The starting design was a 77-residue minibinder that laid two helices against its target, a DUF1569 domain-containing protein from Bacteroidota.

Target sequence: MTSMFNPVHADNIISRIRSLTPEHEALWGKMNGYQMLKHCTLCEDMLLGHLKIKRVFIGRIIGKMILKKALEEGRPFGKNSPTAPLFETTSQSGNFEEQRNEWLGRISQYEAFSNNDFVHPFFGKMNREQVGLFAYKHADHHLRQFGV

Starting design: QMSREEFEEFVEFLGELLEYAQERLKKEFRRKLDEARDEGDEEAMMEAREEYNENKEQLFRQFLEIFNAKVDDFRRR

A model of the two together, with the target as the first chain:
């Protein structure tokens, strides 16, 4: 089972993050490389418990159903997720190398994961297994978005 | 970026999600209304109706926001 808690899978994600350069461009969507790095770093912060985000209204209604579909085994996240427009970043520009290193540092924190009562702002409550799978799929999705 | 077929599939899926969400709101409204009615609480009944109307409006706005963002994405290809 794919999970950010599996060292082999985390190492795959780490090597792909390290291969990113400012010249990589999105194959879909509107983010540039820095924005993607920042978005992913904030997502890890949310899962790890460093960042709290309030629940989104529509997620209270359909979030569990969408999470179930998103975590179906053997599927990467789709390009056309109905939640993508709600969570797109409008973050500022910044230092690409520094932001990439921040994301790498966050990935390393999953081996000591302790945010066991995590509630996703859209999807709702997630158990440890769901967190591990979601974290991997989310990182994989955005790495594929940038061709790595 | 997005093909016409992909866009049409998204719109169909979004419609199914809207129907599901509307039914969930209706069920919660009925539950609250029944509880208030069983207790004879006229104020709670009025609050349940107001909340349901507000939630329906909020639901539609968020679905429209999702739809419009996807329309914009489709048009940019």
């Amino acid at each position: 089972m794919t999970s950010m808690f599996n060292p082999v899978h985390a190492d795959n994600i780490i090597s792909r993050i390290r291969s990113l350069t400012p010249e990589h461009e999105a194959l879909w969507g509107k983010m540039n490389g820095y924005q993607m790095l920042k978005h992913c770093t904030l997502c890890e912060d949310m899962l790890l418990g460093h960042l709290k985000i309030k629940r989104v209204f529509i997620g209270r209604i359909i979030g569990k159903m969408i999470l179930k579909k998103a975590l179906e085994e053997g599927r990467p996240f789709g390009k056309n997720s109905p939640t993508a427009p709600l969570f797109e970043t409008t973050s500022q520009s910044g230092n690409f190398e520094e932001q990439r290193n921040e994301w790498l540092g966050r990935i390393s924190q999953y081996e000591a994961f302790s945010n066991n009562d995590f509630v996703h702002p859209f999807f709702g409550k997630m158990n440890r297994e769901q967190v591990g799978l979601f974290a991997y799929k989310h990182a994989d999705h955005h790495l594929r978005q940038f061709g790595v | 970026q997005m093909s016409r077929e992909e866009f049409e599939e998204f719109v169909e899926f979004l419609g199914e999600l809207l129907e599901y969400a509307q039914e969930r709101l209706k069920k919660e409204f009925r539950r609250k209304l029944d509880e208030a009615r069983d207790e004879g609480d006229e104020e709670a009944m009025m609050e349940a109706r107001e909340e349901y109307n507000e939630n329906k409006e909020q639901l539609f706005r968020q679905f429209l926001e999702i739809f419009n963002a996807k329309v914009d994405d489709f048009r940019r290809r």

The binder's first helix rested Phe10 and Phe13 on target Pro82, in a loop, while Leu17, Tyr20, Arg24 and Leu25 met a hydrophobic helical stretch including target Ile61, Ile62, Met65 and Ile66. Its second helix gathered around target Phe57 and Ile58.

All structures and outcomes here were computed, and none was measured in a laboratory. Each candidate was made from the best design so far, called the reference, and compared with it. Edited positions always belong to the binder.

## Candidate 1: position 24

Arg24→Val shortened a side chain that lay against target Ile61. Predicted affinity was essentially unchanged, and the reference stayed. Valine still reached Ile61, suggesting that this contact needed only some hydrocarbon surface.

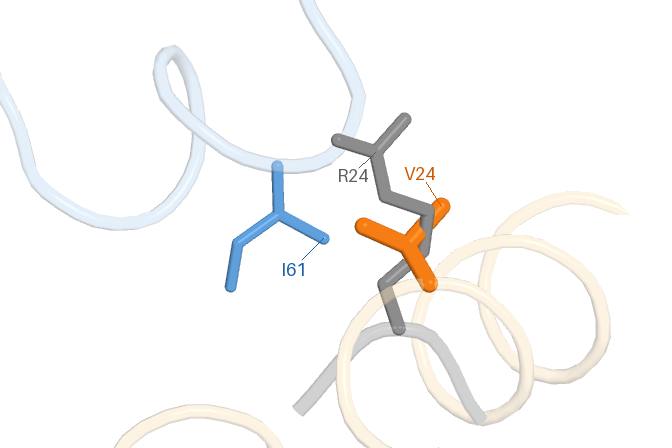
Arg24→Val beside target Ile61, with the old side chain gray, the new one orange and the target blue. Dashes in these pictures mark polar contacts in a single prediction; only those that persist from model to model count as bonds in the text.

## Candidate 2: positions 6, 10, 20 and 73

This candidate combined Glu6→Asp, Phe10→Tyr, Tyr20→Leu and Asp73→Glu. Glu6 had grazed target Asn80, Phe10 had rested on target Pro82, and Tyr20 on target Ile62 and Met65; Asp73 had no lasting partner.

The modelled interface improved, and all four edits entered the reference. Tyr10 lay against target Asn80 and Pro85 and hydrogen-bonded to the backbone of target Ser81. Asp6 brushed target Lys79, Leu20 kept only Met65, and Glu73 approached the like-charged target Glu88. Tyrosine's hydroxyl plausibly suited the loop's exposed backbone, but no edit could be credited individually.

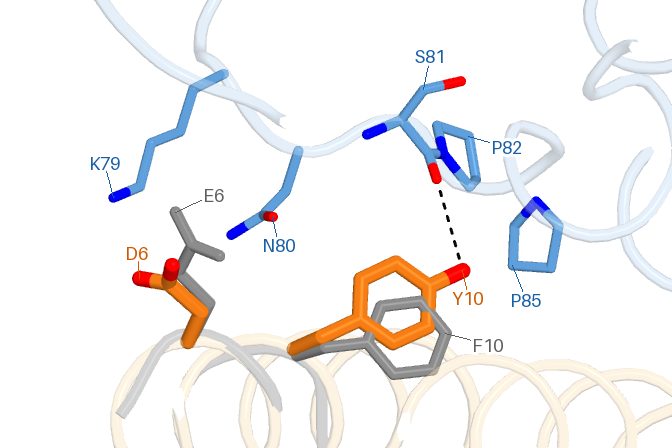
Phe10→Tyr and Glu6→Asp near target Lys79, Asn80, Ser81, Pro82 and Pro85, with the old binder laid onto the new pose.

## Candidate 3: position 13

Phe13→Asn replaced a ring that covered target Asn80, Ser81 and Pro82. The candidate was predicted to bind better and became the reference. Asn13 retained Pro82 and hydrogen-bonded to the backbone of target Lys79 and Asn80. Binder Asp6 also gained hydrogen bonds to target Gly29 and Asn80, although Tyr10 left target Pro85. A small amide probably satisfied backbone groups that the ring could only cover.

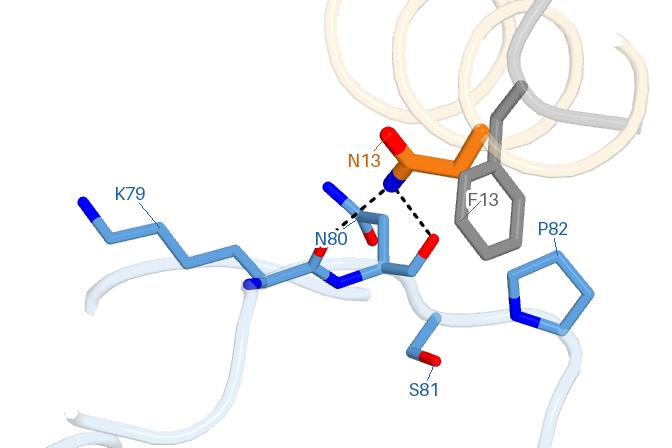
Phe13→Asn against target Lys79, Asn80, Ser81 and Pro82.

## Candidate 4: positions 17 and 20

Leu17→Phe and Leu20→Phe enlarged two hydrophobic residues. Leu17 had touched target Ile62, Ile66, Pro82 and Phe122, and Leu20 target Ile62 and Met65.

The modelled interface deteriorated sharply, so both were discarded. Phe17 added target Thr83, but Phe20 and binder Ala21 lost Ile62, and hydrogen bonds from Asp6 to target Gly29 and from Asn13 to target Lys79 disappeared. The extra bulk may have wedged the helix out of place, though either ring could have been responsible.

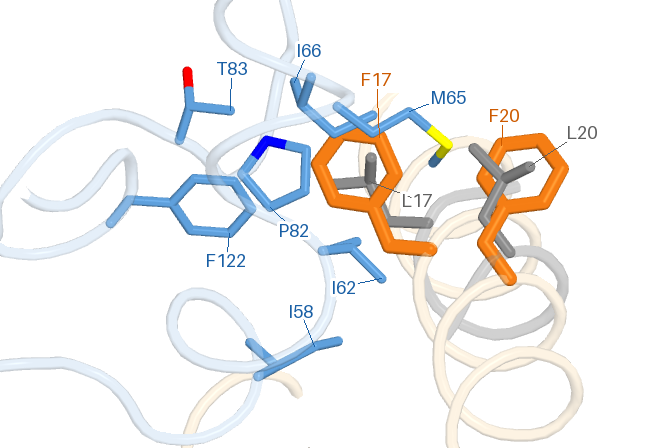
Leu17→Phe and Leu20→Phe among target Ile62, Met65, Ile66, Pro82, Thr83 and Phe122.

## Candidate 5: position 9

Glu9→Asp shortened a residue that touched target Lys79 and hydrogen-bonded to target Asn80. The candidate performed about equally in silico and was not kept. Asp9 lost Lys79 but preserved the bond to Asn80, which either acid could apparently supply. Elsewhere, Arg24 left target Ile62 and Glu73 lost a salt bridge to target Lys30.

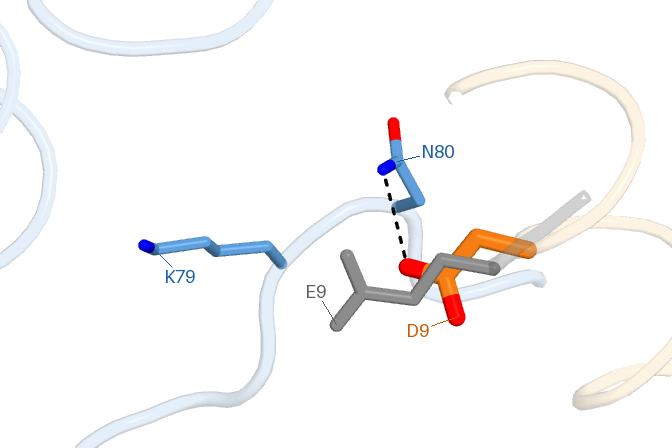
Glu9→Asp beside target Lys79 and Asn80.

## Candidate 6: positions 9 and 58

Glu9→Asp, at the contact with target Lys79 and Asn80, was now paired with Gln58→Arg, where glutamine had leaned on target Phe57. Predicted affinity was higher, and both edits were carried forward.

Asp9 again bonded to Asn80. Arg58 stayed on Phe57 but sat near the like-charged target Arg60, and binder Arg24 lost a hydrogen bond to the backbone of target Ile61. Since Asp9 alone had been neutral, the gain likely involved Arg58, although the contacts did not explain it.

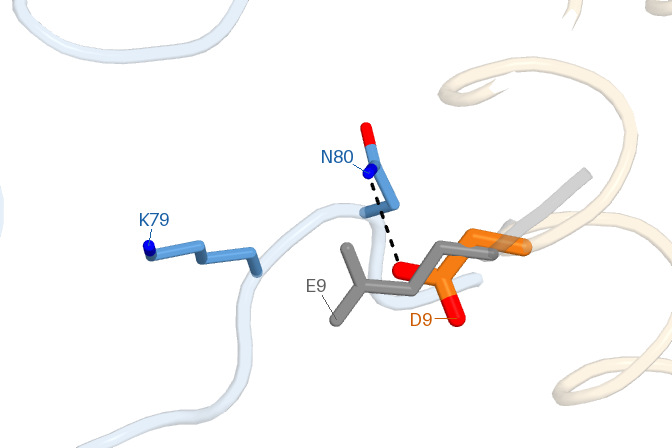
Glu9→Asp, one of this candidate's two edits, beside target Lys79 and Asn80.

## Candidate 7: positions 9, 13, 58 and 59

The edits were Asp9→Glu, Asn13→Gln, Arg58→Ile and Leu59→Tyr. Asp9 and Asn13 had hydrogen-bonded to target Asn80, Arg58 had touched target Phe57, and Leu59 had nestled among target Phe57, Ile58 and Ile61.

The combination was computed to be strongly unfavorable and was dropped. No reliable pose emerged, so new contacts could not be read. Glutamate had already been tolerated at position 9, which pointed toward the other edits without separating them.

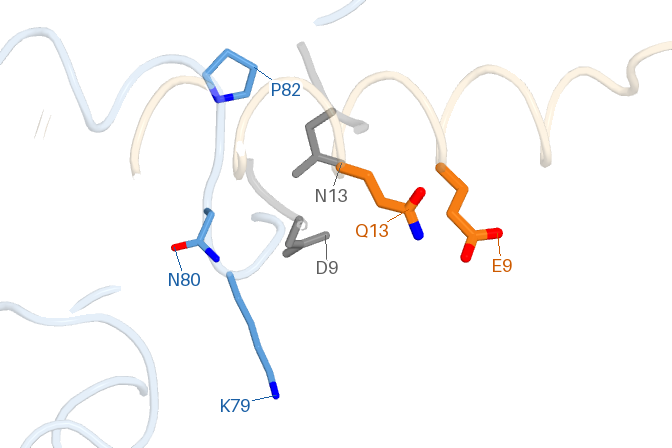
Asn13→Gln and Asp9→Glu near target Lys79, Asn80 and Pro82.

## Candidate 8: position 1

Gln1→Ser altered the terminal residue, which skimmed target Lys30. The modelled interface held steady, as did the reference. Serine made the same faint contact, probably too peripheral to matter.

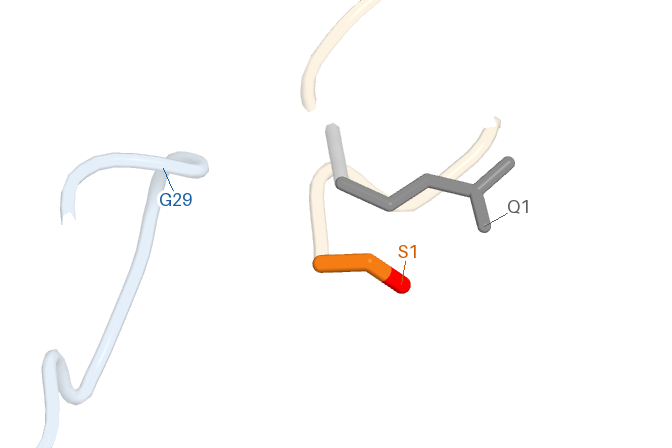
Gln1→Ser near target Gly29, with the old binder laid onto the new pose.

## Candidate 9: positions 21 and 58

Ala21→Trp was combined with Arg58→Leu. Ala21 had fitted against target Ile58, Ile61 and Ile62, and Arg58 against target Phe57. The candidate was predicted to bind far worse and was set aside. Its placement on the target was uncertain. Tryptophan plausibly overfilled the space among the isoleucines, but Leu58 may also have contributed.

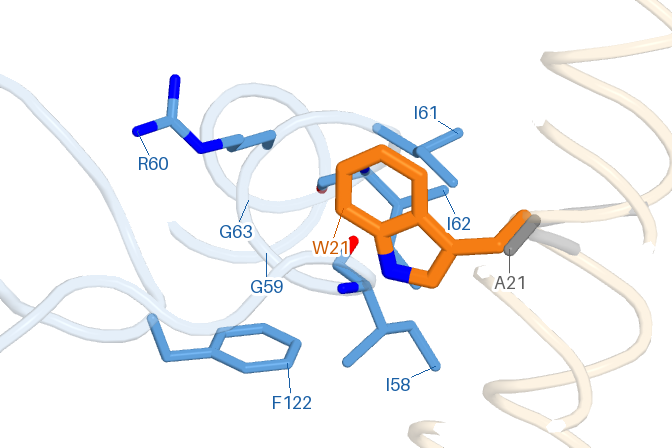
Ala21→Trp among target Ile58, Ile61 and Ile62, with the candidate laid onto the reference's pose.

## Candidate 10: position 24

Arg24→Gln removed the charge from a residue touching target Ile61. The edit was computed to be neutral and was not retained. Glutamine reached both Ile61 and target Ile62, again suggesting that arginine's charge was dispensable.

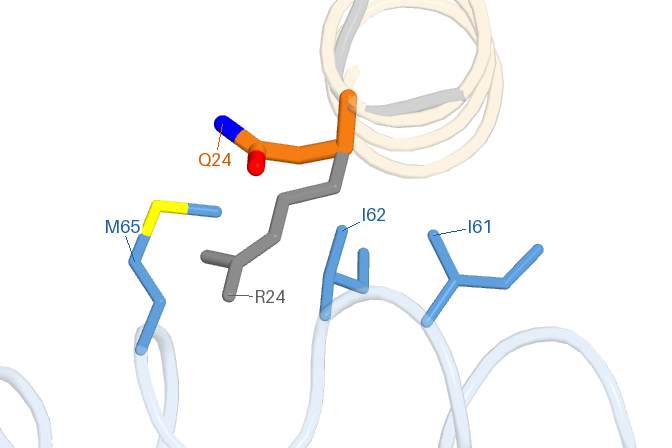
Arg24→Gln near target Ile61, Ile62 and Met65.

## Candidate 11: position 62

Gln62→Glu changed a residue that lay against target Val56 and Phe57 and hydrogen-bonded to the backbone of target Phe57 and Ile58. This candidate outperformed the reference in silico and replaced it.

Glu62 had the same partners, so the contacts alone did not explain the gain. However, Phe57 and Ile58 begin a target helix, where backbone NH groups are typically exposed, and a carboxylate may have capped them better than a neutral amide.

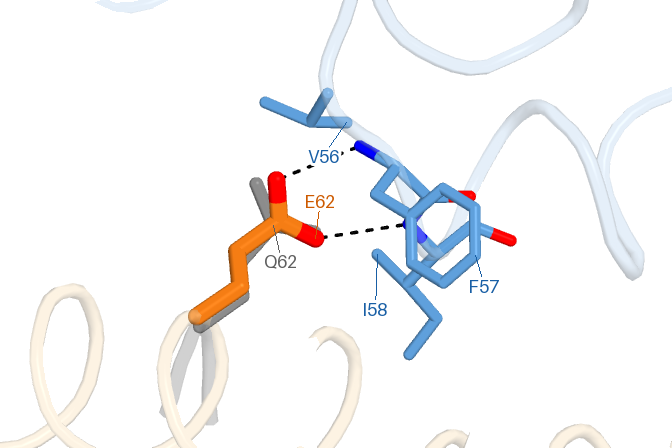
Gln62→Glu against target Val56, Phe57 and Ile58.

## Candidate 12: position 55

Asn55→Asp put a charge on a residue bordering target Phe57. Predicted affinity stayed level, and the edit was left behind. Asp55 kept the contact, presumably because the two side chains have similar shapes.

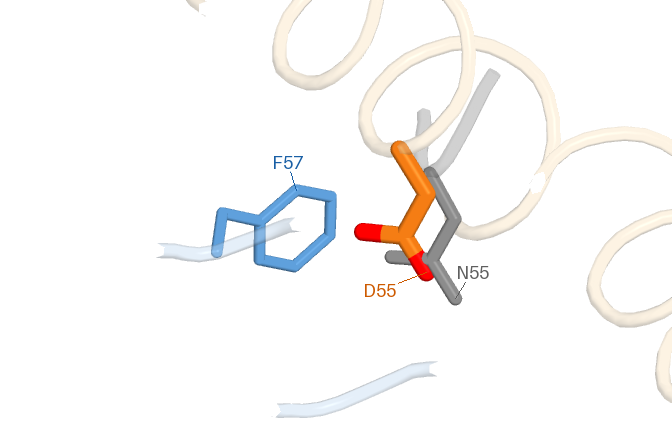
Asn55→Asp beside target Phe57.

## Candidate 13: positions 10 and 13

Tyr10→Phe and Asn13→Asp both faced the target loop. Tyr10 had covered target Asn80, Ser81 and Pro82, while Asn13 had touched Pro82 and hydrogen-bonded to the backbone of Asn80.

Predicted affinity was much lower, and neither edit was kept. Phe10 retained only Pro82, Asp13 scarcely reached Asn80, and binder Asp6 and Asp9 lost their hydrogen bonds to it. Aspartate cannot donate a hydrogen bond as asparagine does, and phenylalanine lacks the hydroxyl; either loss could have loosened the network.

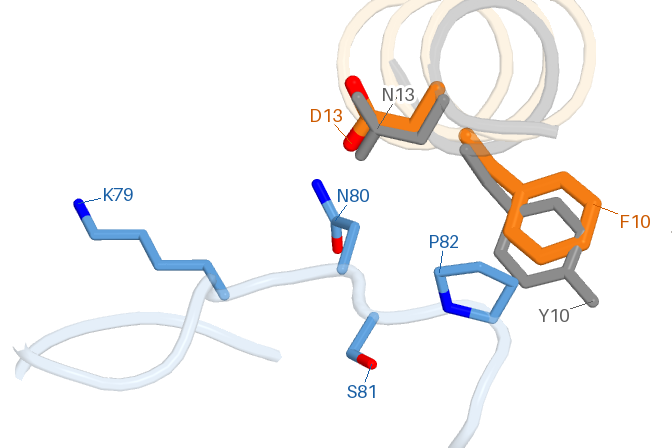
Tyr10→Phe and Asn13→Asp near target Lys79, Asn80, Ser81 and Pro82.

## Candidate 14: position 28

Glu28→Arg reversed a charge at a position without a stable target contact. The modelled interface was about the same, and the reference stood. Arginine found no lasting partner either, which likely explained the indifference.

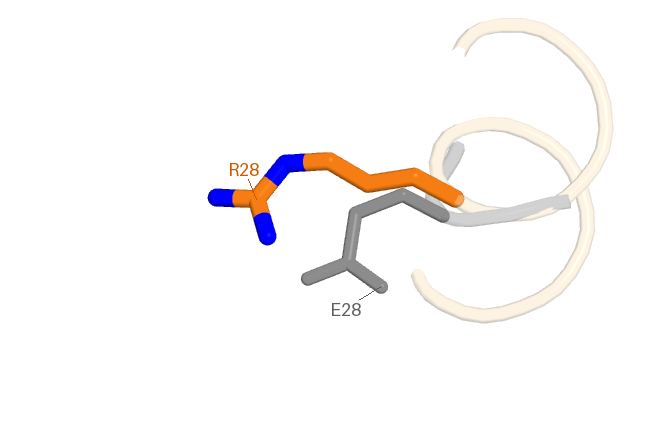
Glu28→Arg, with no target residue close enough to be drawn.

## Candidate 15: position 59

Leu59→Lys placed a charge where leucine had met target Phe57, Ile58 and Ile61. The candidate underperformed severely in silico and was rejected. No dependable pose was found. This single edit suggested that the hydrophobic cluster needed leucine's nonpolar surface and could not accommodate a charged amine.

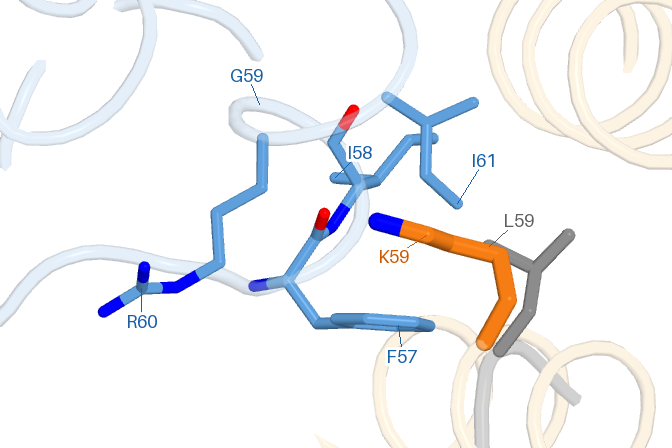
Leu59→Lys near target Phe57, Ile58 and Ile61, with the candidate laid onto the reference's pose.

## Candidate 16: position 24

Arg24→Val was tried again, with arginine now touching target Ile61 and Ile62. The candidate was predicted to bind about as well and was not adopted. Valine kept only Ile61, so the Ile62 contact seemed to add little.

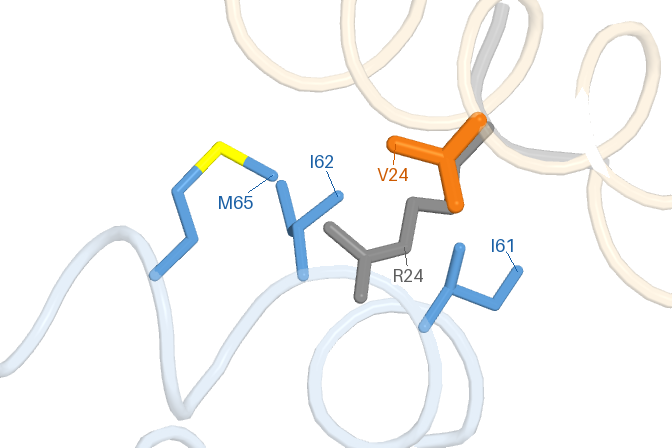
Arg24→Val near target Ile61, Ile62 and Met65.

## Candidate 17: position 37

Arg37→Lys exchanged basic residues at a position with no persistent target contact. It was computed to make no appreciable difference, leaving the reference in place. Lysine, too, stayed clear of the target.

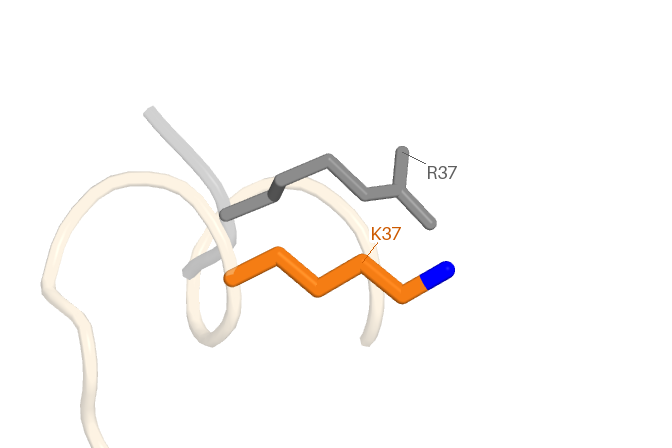
Arg37→Lys, with no target residue near enough to be drawn.

## What the predictions favor

The best design was candidate 11, which had a confidently modelled interface and was predicted to bind far better than the start. It carried Glu6→Asp, Glu9→Asp, Phe10→Tyr, Phe13→Asn, Tyr20→Leu, Gln58→Arg, Gln62→Glu and Asp73→Glu.

Final design: QMSREDFEDYVENLGELLELAQERLKKEFRRKLDEARDEGDEEAMMEAREEYNENKERLFREFLEIFNAKVDEFRRR

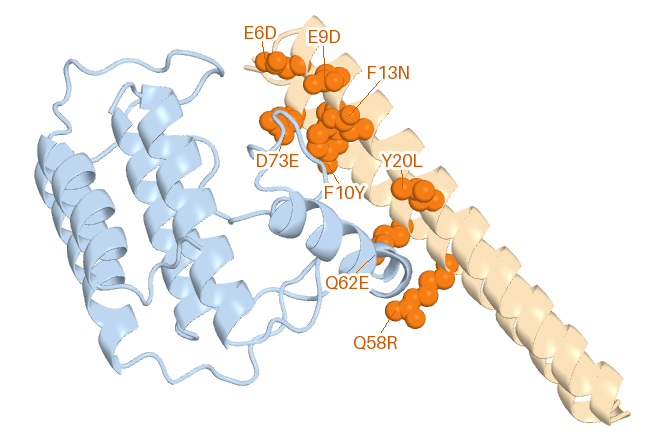
The final complex, with the target pale blue, the binder pale orange and side chains that differ from the start shown as orange spheres.

At the target's Asn80–Pro82 loop, the predictions favored polar partners: a small amide at binder position 13, accompanied by Tyr10 and acids at 6 and 9. At the start of the target helix, they favored glutamate at 62, bonded to the backbone of Phe57 and Ile58. Binder Arg58 also appeared useful, for unclear reasons.

Between these sites, the target's isoleucines were met by modestly sized nonpolar residues, binder Leu17, Leu20, Ala21, Leu25 and Leu59. Binder positions 1, 24, 28, 37 and 55 tolerated the substitutions tried.

The clearest thing to avoid was a positive charge at 59. With less certainty, because the edits came in combination, the predictions also disfavored adding large rings at 17, 20, 21 or 59, placing aliphatic residues at 58, and removing the hydrogen-bond donors at 10 and 13.